Student: The target is RNA 2',3'-cyclic phosphodiesterase from Eubacteriales: MRIFIGVDLPESLKSDIFQLEQKIQEQSNKGNWKPADSFHITLRFLGEIEETEVKSIAEGLRSEIKGFKPFSLNLKGGGTFDAKGEEQSNIRVLWLGVDGDLKALNRLYFQTECVLDALCYPRDHREYTPHITLGQSIKLKGGLNTLAPYFKTLNSSFEVTAVTIFISEVVSGKRSYRPIERIEF

The starting minibinder is: MLERLRRYFTSPRDRKNFERFERFIRSAEEEDFTEETVERIFRIDGREFRAFFEEGRVVVEELR

The two are predicted to dock like this:
Amino acid sequence: MRIFIGVDLPESLKSDIFQLEQKIQEQSNKGNWKPADSFHITLRFLGEIEETEVKSIAEGLRSEIKGFKPFSLNLKGGGTFDAKGEEQSNIRVLWLGVDGDLKALNRLYFQTECVLDALCYPRDHREYTPHITLGQSIKLKGGLNTLAPYFKTLNSSFEVTAVTIFISEVVSGKRSYRPIERIEF
Amino acid sequence: MLERLRRYFTSPRDRKNFERFERFIRSAEEEDFTEETVERIFRIDGREFRAFFEEGRVVVEELR
């Protein structure tokens, strides 16, 4: 099973993100855009693991985050990973940023990594950059700076109340993300 | 490179870490390197490995 651990988003927020995504798509010649039901914040992508490992991870998360308090985030700005070419028009990953109680989010990230370390998963020593992926392999009609007005219009707030284990699967030739464990605070 | 490295991890914990690292690398897809960043940095028994996706394949290099 291909598994990642993340924060799911409210349906109304996913709808707002999708409307923004559609406007950005109109400014693009190419892209692999996320469908509305797949928006999330990733904490850790694990890749292929066994079903028994998923159960152990879920059990560890329930124990570790028991009594974790709900906290608020808001959408804030946008960014890229690997923007290249003329005016940075070739974008490997386009994402929305988050702000708000970033200390709580970083603590949730750290506690998630602690659970995985205790289960003998190798630590991921990258700097954690929380974000919501909009799309990949994007070619803009104009330059990256033409997207700035779109990111300024979306600052919706939302409450984080759980950590979720997702399965990443291919359904009818398309990547789909499905919640398989929701672990409330 | 991964086969040669296996013999350096002798404790049960480090062998399990390395086995899970190998499984991740063997099954990795481009999106696994683009959901958070374009690279992953794993630490096993004080050794660090940079993994990234380039030109249709996963590349692994040891740091330090």

Tutor: All structures and binding effects here are predictions, and none come from measurements.

Student: What does E36F do to the binder?

Tutor: Predicted binding is about the same. Glu36, in the third helix, forms a salt bridge with the target's Arg126 but sits near its like-charged Asp124. Phenylalanine drops both interactions, stays against Thr42 and reaches Phe45, so gains and losses may cancel. The starting design remains the current lead.

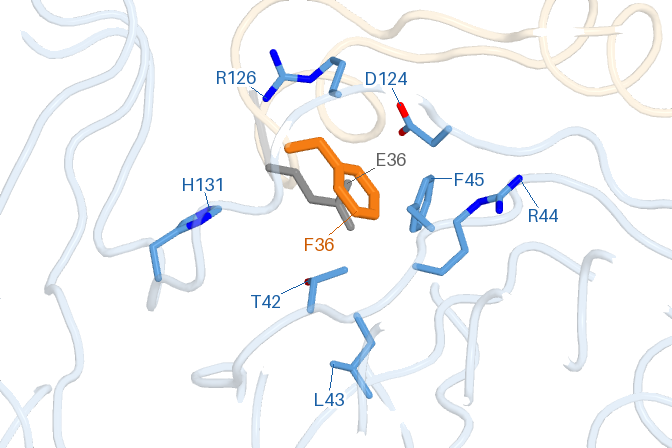
E36F is shown by Thr42, Phe45, Asp124 and Arg126, with the old side chain gray, the new one orange and target residues blue. Here and below, any dashes link polar atoms that lie close in one sampled model; a bond that most other predictions lack is treated as absent in the text.

Student: And S27A, in the second helix?

Tutor: It is predicted to bind far worse, with no reliable placement on the target. Ser27 hydrogen-bonds to the target's Arg2 through its backbone, which alanine also has, so that contact doesn't explain the drop.

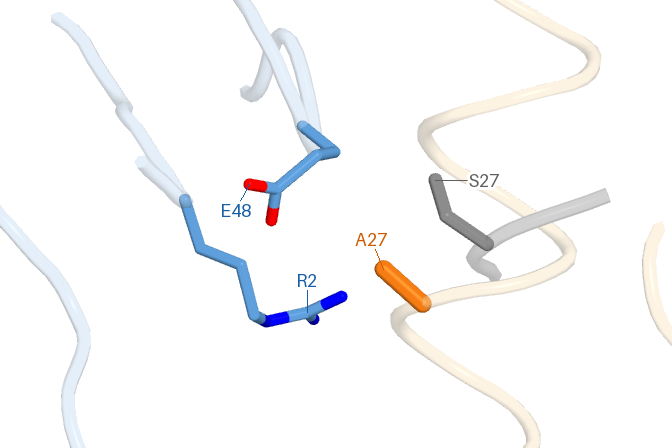
S27A is laid onto the earlier pose, near the target's Arg2 and Glu48.

Student: What about E36R?

Tutor: This candidate is predicted to bind worse. Arginine leaves the target's Thr42 and Arg126 and rests against Phe81, while the binder's neighboring Thr34 and Glu35 lose polar contacts. A positive charge probably sits poorly near Arg126.

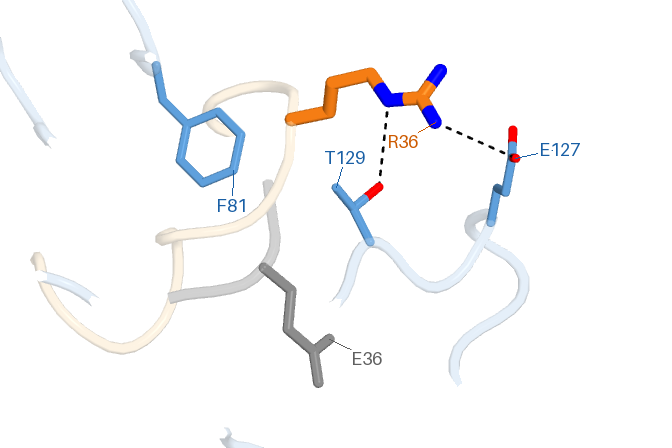
E36R appears with the target's Phe81, Glu127 and Thr129, the old binder laid onto the new pose.

Student: How does R20I fare?

Tutor: Far worse binding is predicted, and the binder has no dependable pose. From the second helix, Arg20 pairs with the target's Glu53, hydrogen-bonds to the Leu119 backbone and lies against Tyr121. Isoleucine can make neither polar interaction, which likely removes an anchor.

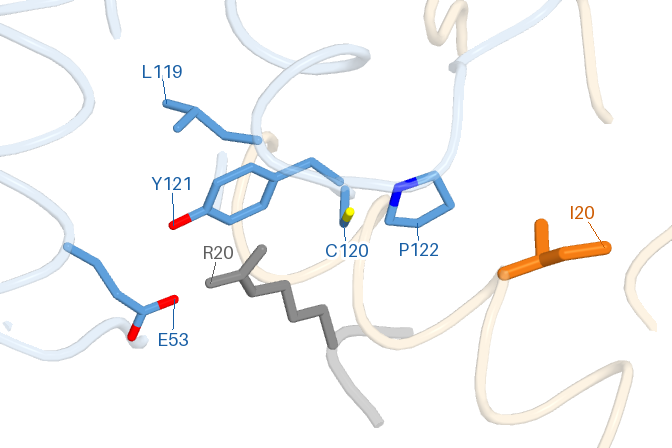
R20I is laid onto the earlier pose, beside the target's Glu53, Leu119 and Tyr121.

Student: What happens with I41P?

Tutor: It is predicted to bind worse. Ile41, in the first strand, makes a backbone-to-backbone hydrogen bond with the target's His125. Proline still touches Arg126, but that bond disappears. Lacking an amide hydrogen and restricting the backbone, proline probably disrupts the pairing of the two chains.

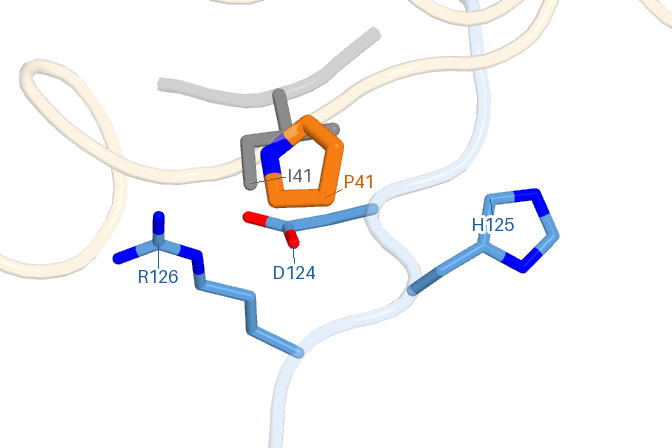
I41P is shown with the target's Asp124, His125 and Arg126.

Student: And T34S, in the third helix?

Tutor: Predicted binding hardly changes, so the current lead stays. Thr34 nestles against the target's Arg92, Val93 and Gln136, hydrogen-bonding to the last. Serine trades these contacts for a backbone hydrogen bond to Arg92, suggesting that threonine's methyl group is dispensable.

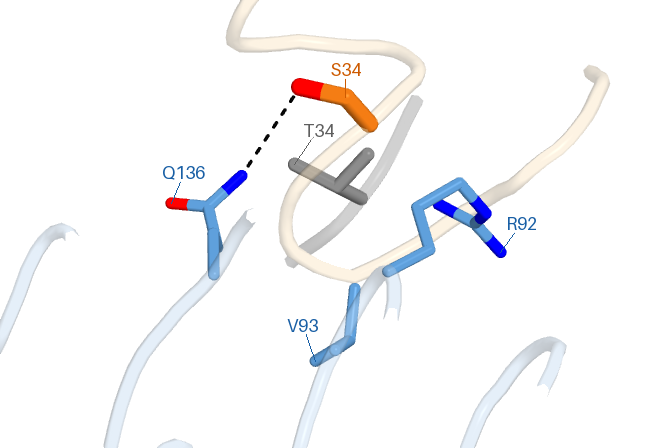
T34S is shown among the target's Arg92, Val93 and Gln136.

Student: What does N17K do?

Tutor: It is predicted to bind better and becomes the current lead. Asn17, in the second helix, touches the target's Cys120 and hydrogen-bonds to its backbone. Lysine gives up that bond but forms a salt bridge with Asp117 and lies along Cys120, Tyr121 and Pro122. Its charged tip and long hydrocarbon stem both seem useful. Elsewhere, the binder's Glu48 gains a hydrogen bond to the target's His125.

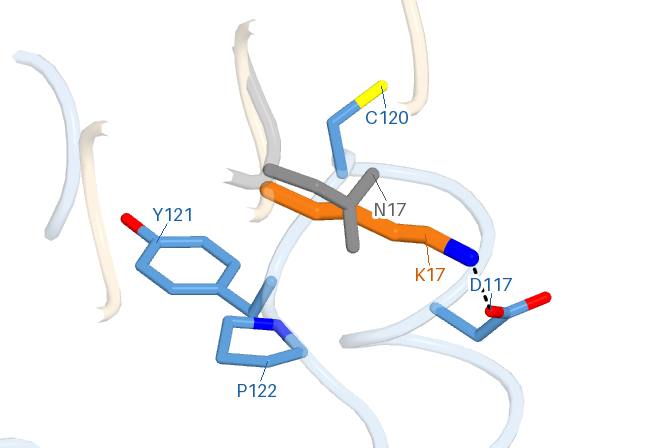
N17K is shown with the target's Asp117, Cys120, Tyr121 and Pro122.

Student: What about R40F+F42Y, both in the first strand?

Tutor: The pair is predicted to bind better and joins N17K in the current lead. Arg40 makes a salt bridge with the target's Asp124 and a hydrogen bond to the Phe45 backbone, but sits close to the positive Arg44 and Arg126. Phe40 simply rests against Phe45. The binder's Phe42 touches only Pro122, whereas Tyr42 also reaches Arg44 and Asp124. Less repulsion and broader packing could each help, but neither swap appears alone, so the credit can't be divided.

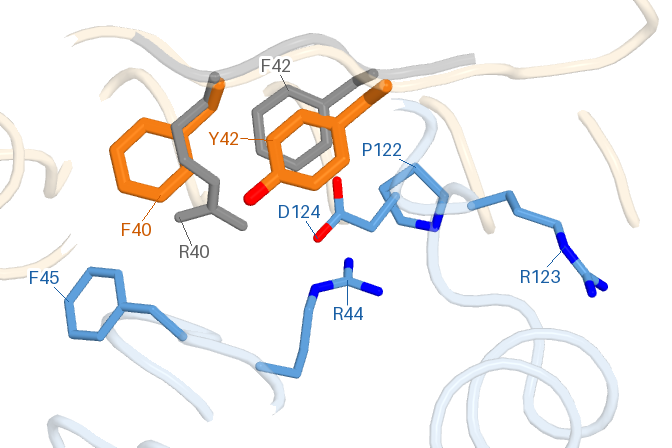
R40F+F42Y is shown with the target's Arg44, Phe45, Pro122 and Asp124.

Student: How does S27F compare?

Tutor: The prediction is worse binding. The ring spreads over the target's Arg2, Phe45, Gly47 and Glu48, but the backbone hydrogen bond to Arg2 goes, as does the packing of the binder's Glu29 against it. Since alanine also scores poorly, bulk can't be the whole explanation. Serine may support the local shape at the helix's end.

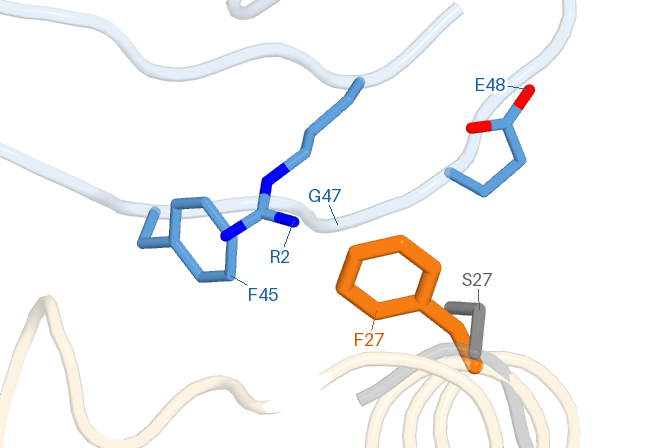
S27F is shown against the target's Arg2, Phe45, Gly47 and Glu48.

Student: And F53Y, in the second strand?

Tutor: Predicted binding is essentially unchanged, and the swap isn't kept. Either ring only grazes the target's Arg92, so the added hydroxyl seems to have little to do.

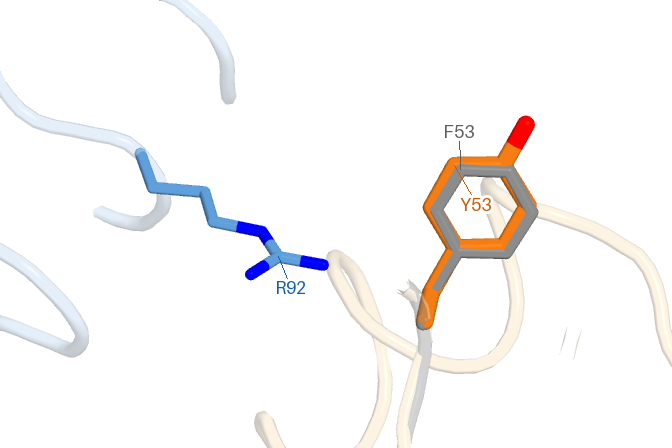
F53Y is shown near the target's Arg92.

Student: What about E36H?

Tutor: This candidate is predicted to bind about as well as the current lead, which stays. Glu36 now hydrogen-bonds to the target's Thr42 and touches Phe45. Histidine preserves both contacts and adds Phe4, though a backbone bond to His131 goes. Glutamate, phenylalanine and histidine all stay against Thr42, while arginine leaves it, which may be what separates them.

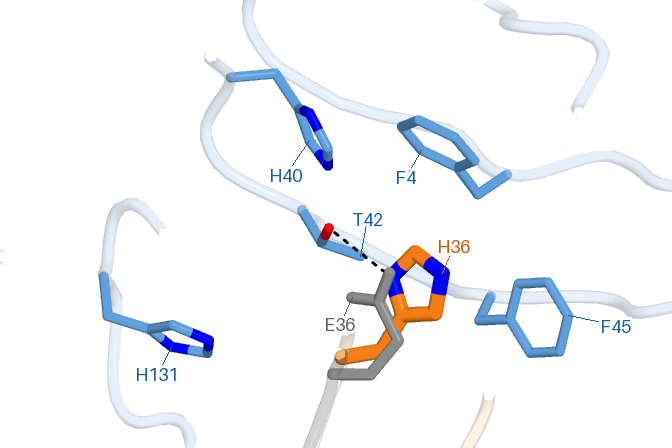
E36H is shown with the target's Phe4, Thr42, Phe45 and His131.

Student: What does R43E do, in the first strand?

Tutor: Better binding is predicted, making this the current lead. Both residues pair backbone to backbone with the target's Arg123 and rest against His125, so the contacts don't explain the gain. A negative charge may simply suit a target loop carrying Arg123 and Arg126.

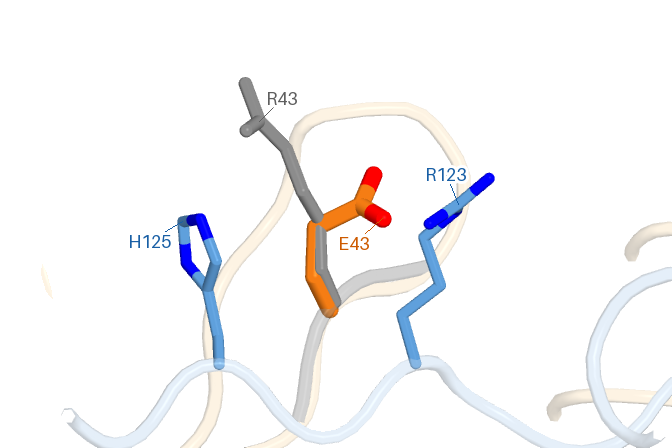
R43E is shown beside the target's Arg123 and His125.

Student: And R26L+T37L?

Tutor: Together they are predicted to bind worse. Position 26, in the second helix, has no lasting target contact with either residue. Thr37, in a loop, leans on the target's Arg126 and hydrogen-bonds to it, while leucine merely brushes Arg126 and Phe81. That lost bond is a plausible cause, but R26L could act indirectly, and the binder's Ser27 also loses its bond to Arg2.

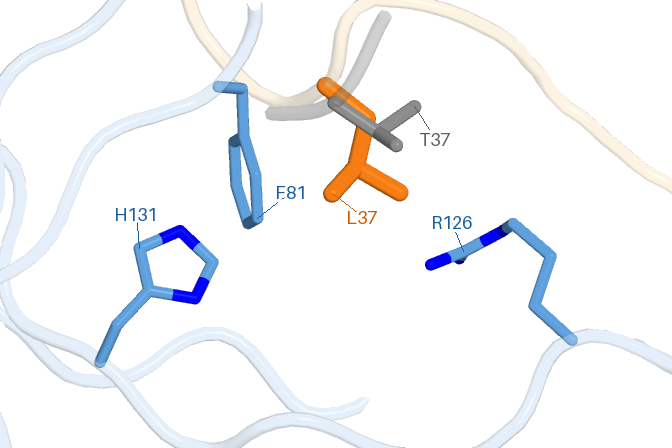
T37L is shown with the target's Phe81, Arg126 and His131.

Student: What does S27F do now that the current lead carries R43E?

Tutor: Again it is predicted to bind worse. The ring covers the same patch, and the backbone bond to the target's Arg2 is lost. The binder's Glu31 gains a salt bridge with Arg2, but its Glu29 loses those with Arg2 and Arg175. Extra packing apparently doesn't make up for disturbing these contacts.

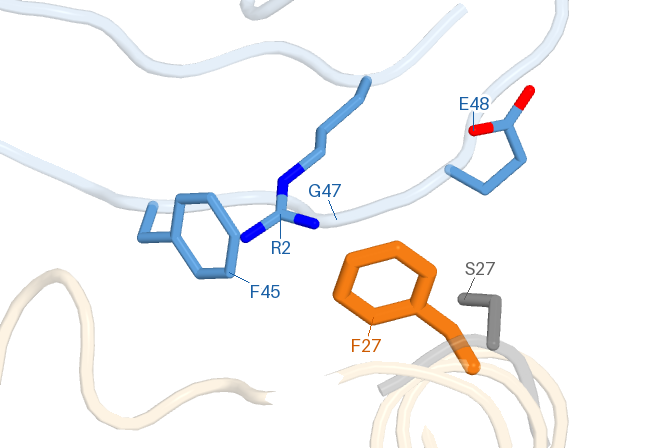
S27F is shown with the target's Arg2, Phe45, Gly47 and Glu48.

Student: And R13E+S27F?

Tutor: This candidate is predicted to bind far worse. Arg13, in the second helix, holds the target's Asp117 by a salt bridge and a hydrogen bond to its backbone. Glutamate loses both and touches only Cys120, while Phe27 sits as before. The drop exceeds that of S27F alone, suggesting that reversing the charge near Asp117 adds its own cost.

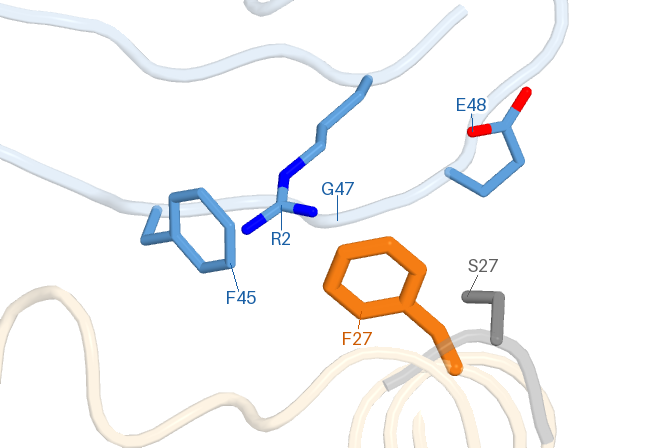
S27F is shown by the target's Arg2, Phe45, Gly47 and Glu48.

Student: Which design is best overall?

Tutor: The one with N17K+R40F+F42Y+R43E, which has a confidently modelled interface and is predicted to bind far better than the start. Its sequence is: MLERLRRYFTSPRDRKKFERFERFIRSAEEEDFTEETVEFIYEIDGREFRAFFEEGRVVVEELR

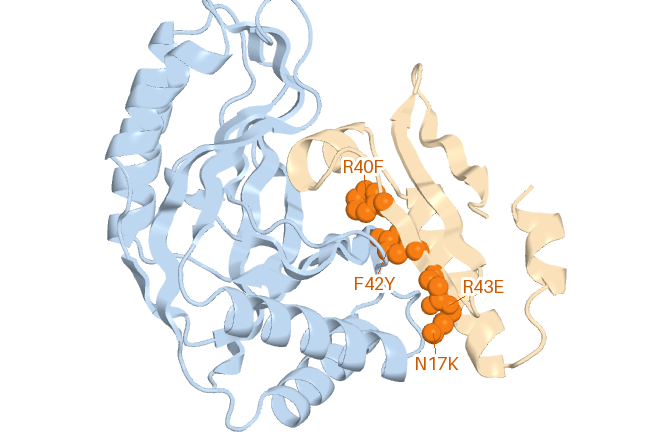
The final complex shows the target in pale blue, the binder in pale orange and the changed side chains as orange spheres.

Student: So what does this target want from a binder?

Tutor: The predictions favor long, positive side chains on the binder's second helix: Arg13 and Lys17 toward the target's Asp117, and Arg20 toward its Glu53. They favor serine at 27, followed by the binder's acidic Glu29, Glu31 and Asp32 facing the target's Arg2 and Arg175, though those acids are never swapped.

In the first strand, they favor backbone pairing from positions 41 and 43 to the target's His125 and Arg123, with glutamate at 43 and the aromatic pair Phe40 and Tyr42. Thr37 is probably worth keeping for its bond to the target's Arg126. Binder positions 34, 36 and 53 allow some variation.

The predictions argue against proline at 41, arginine at 36, isoleucine at 20, alanine or phenylalanine at 27, and probably a negative charge at 13.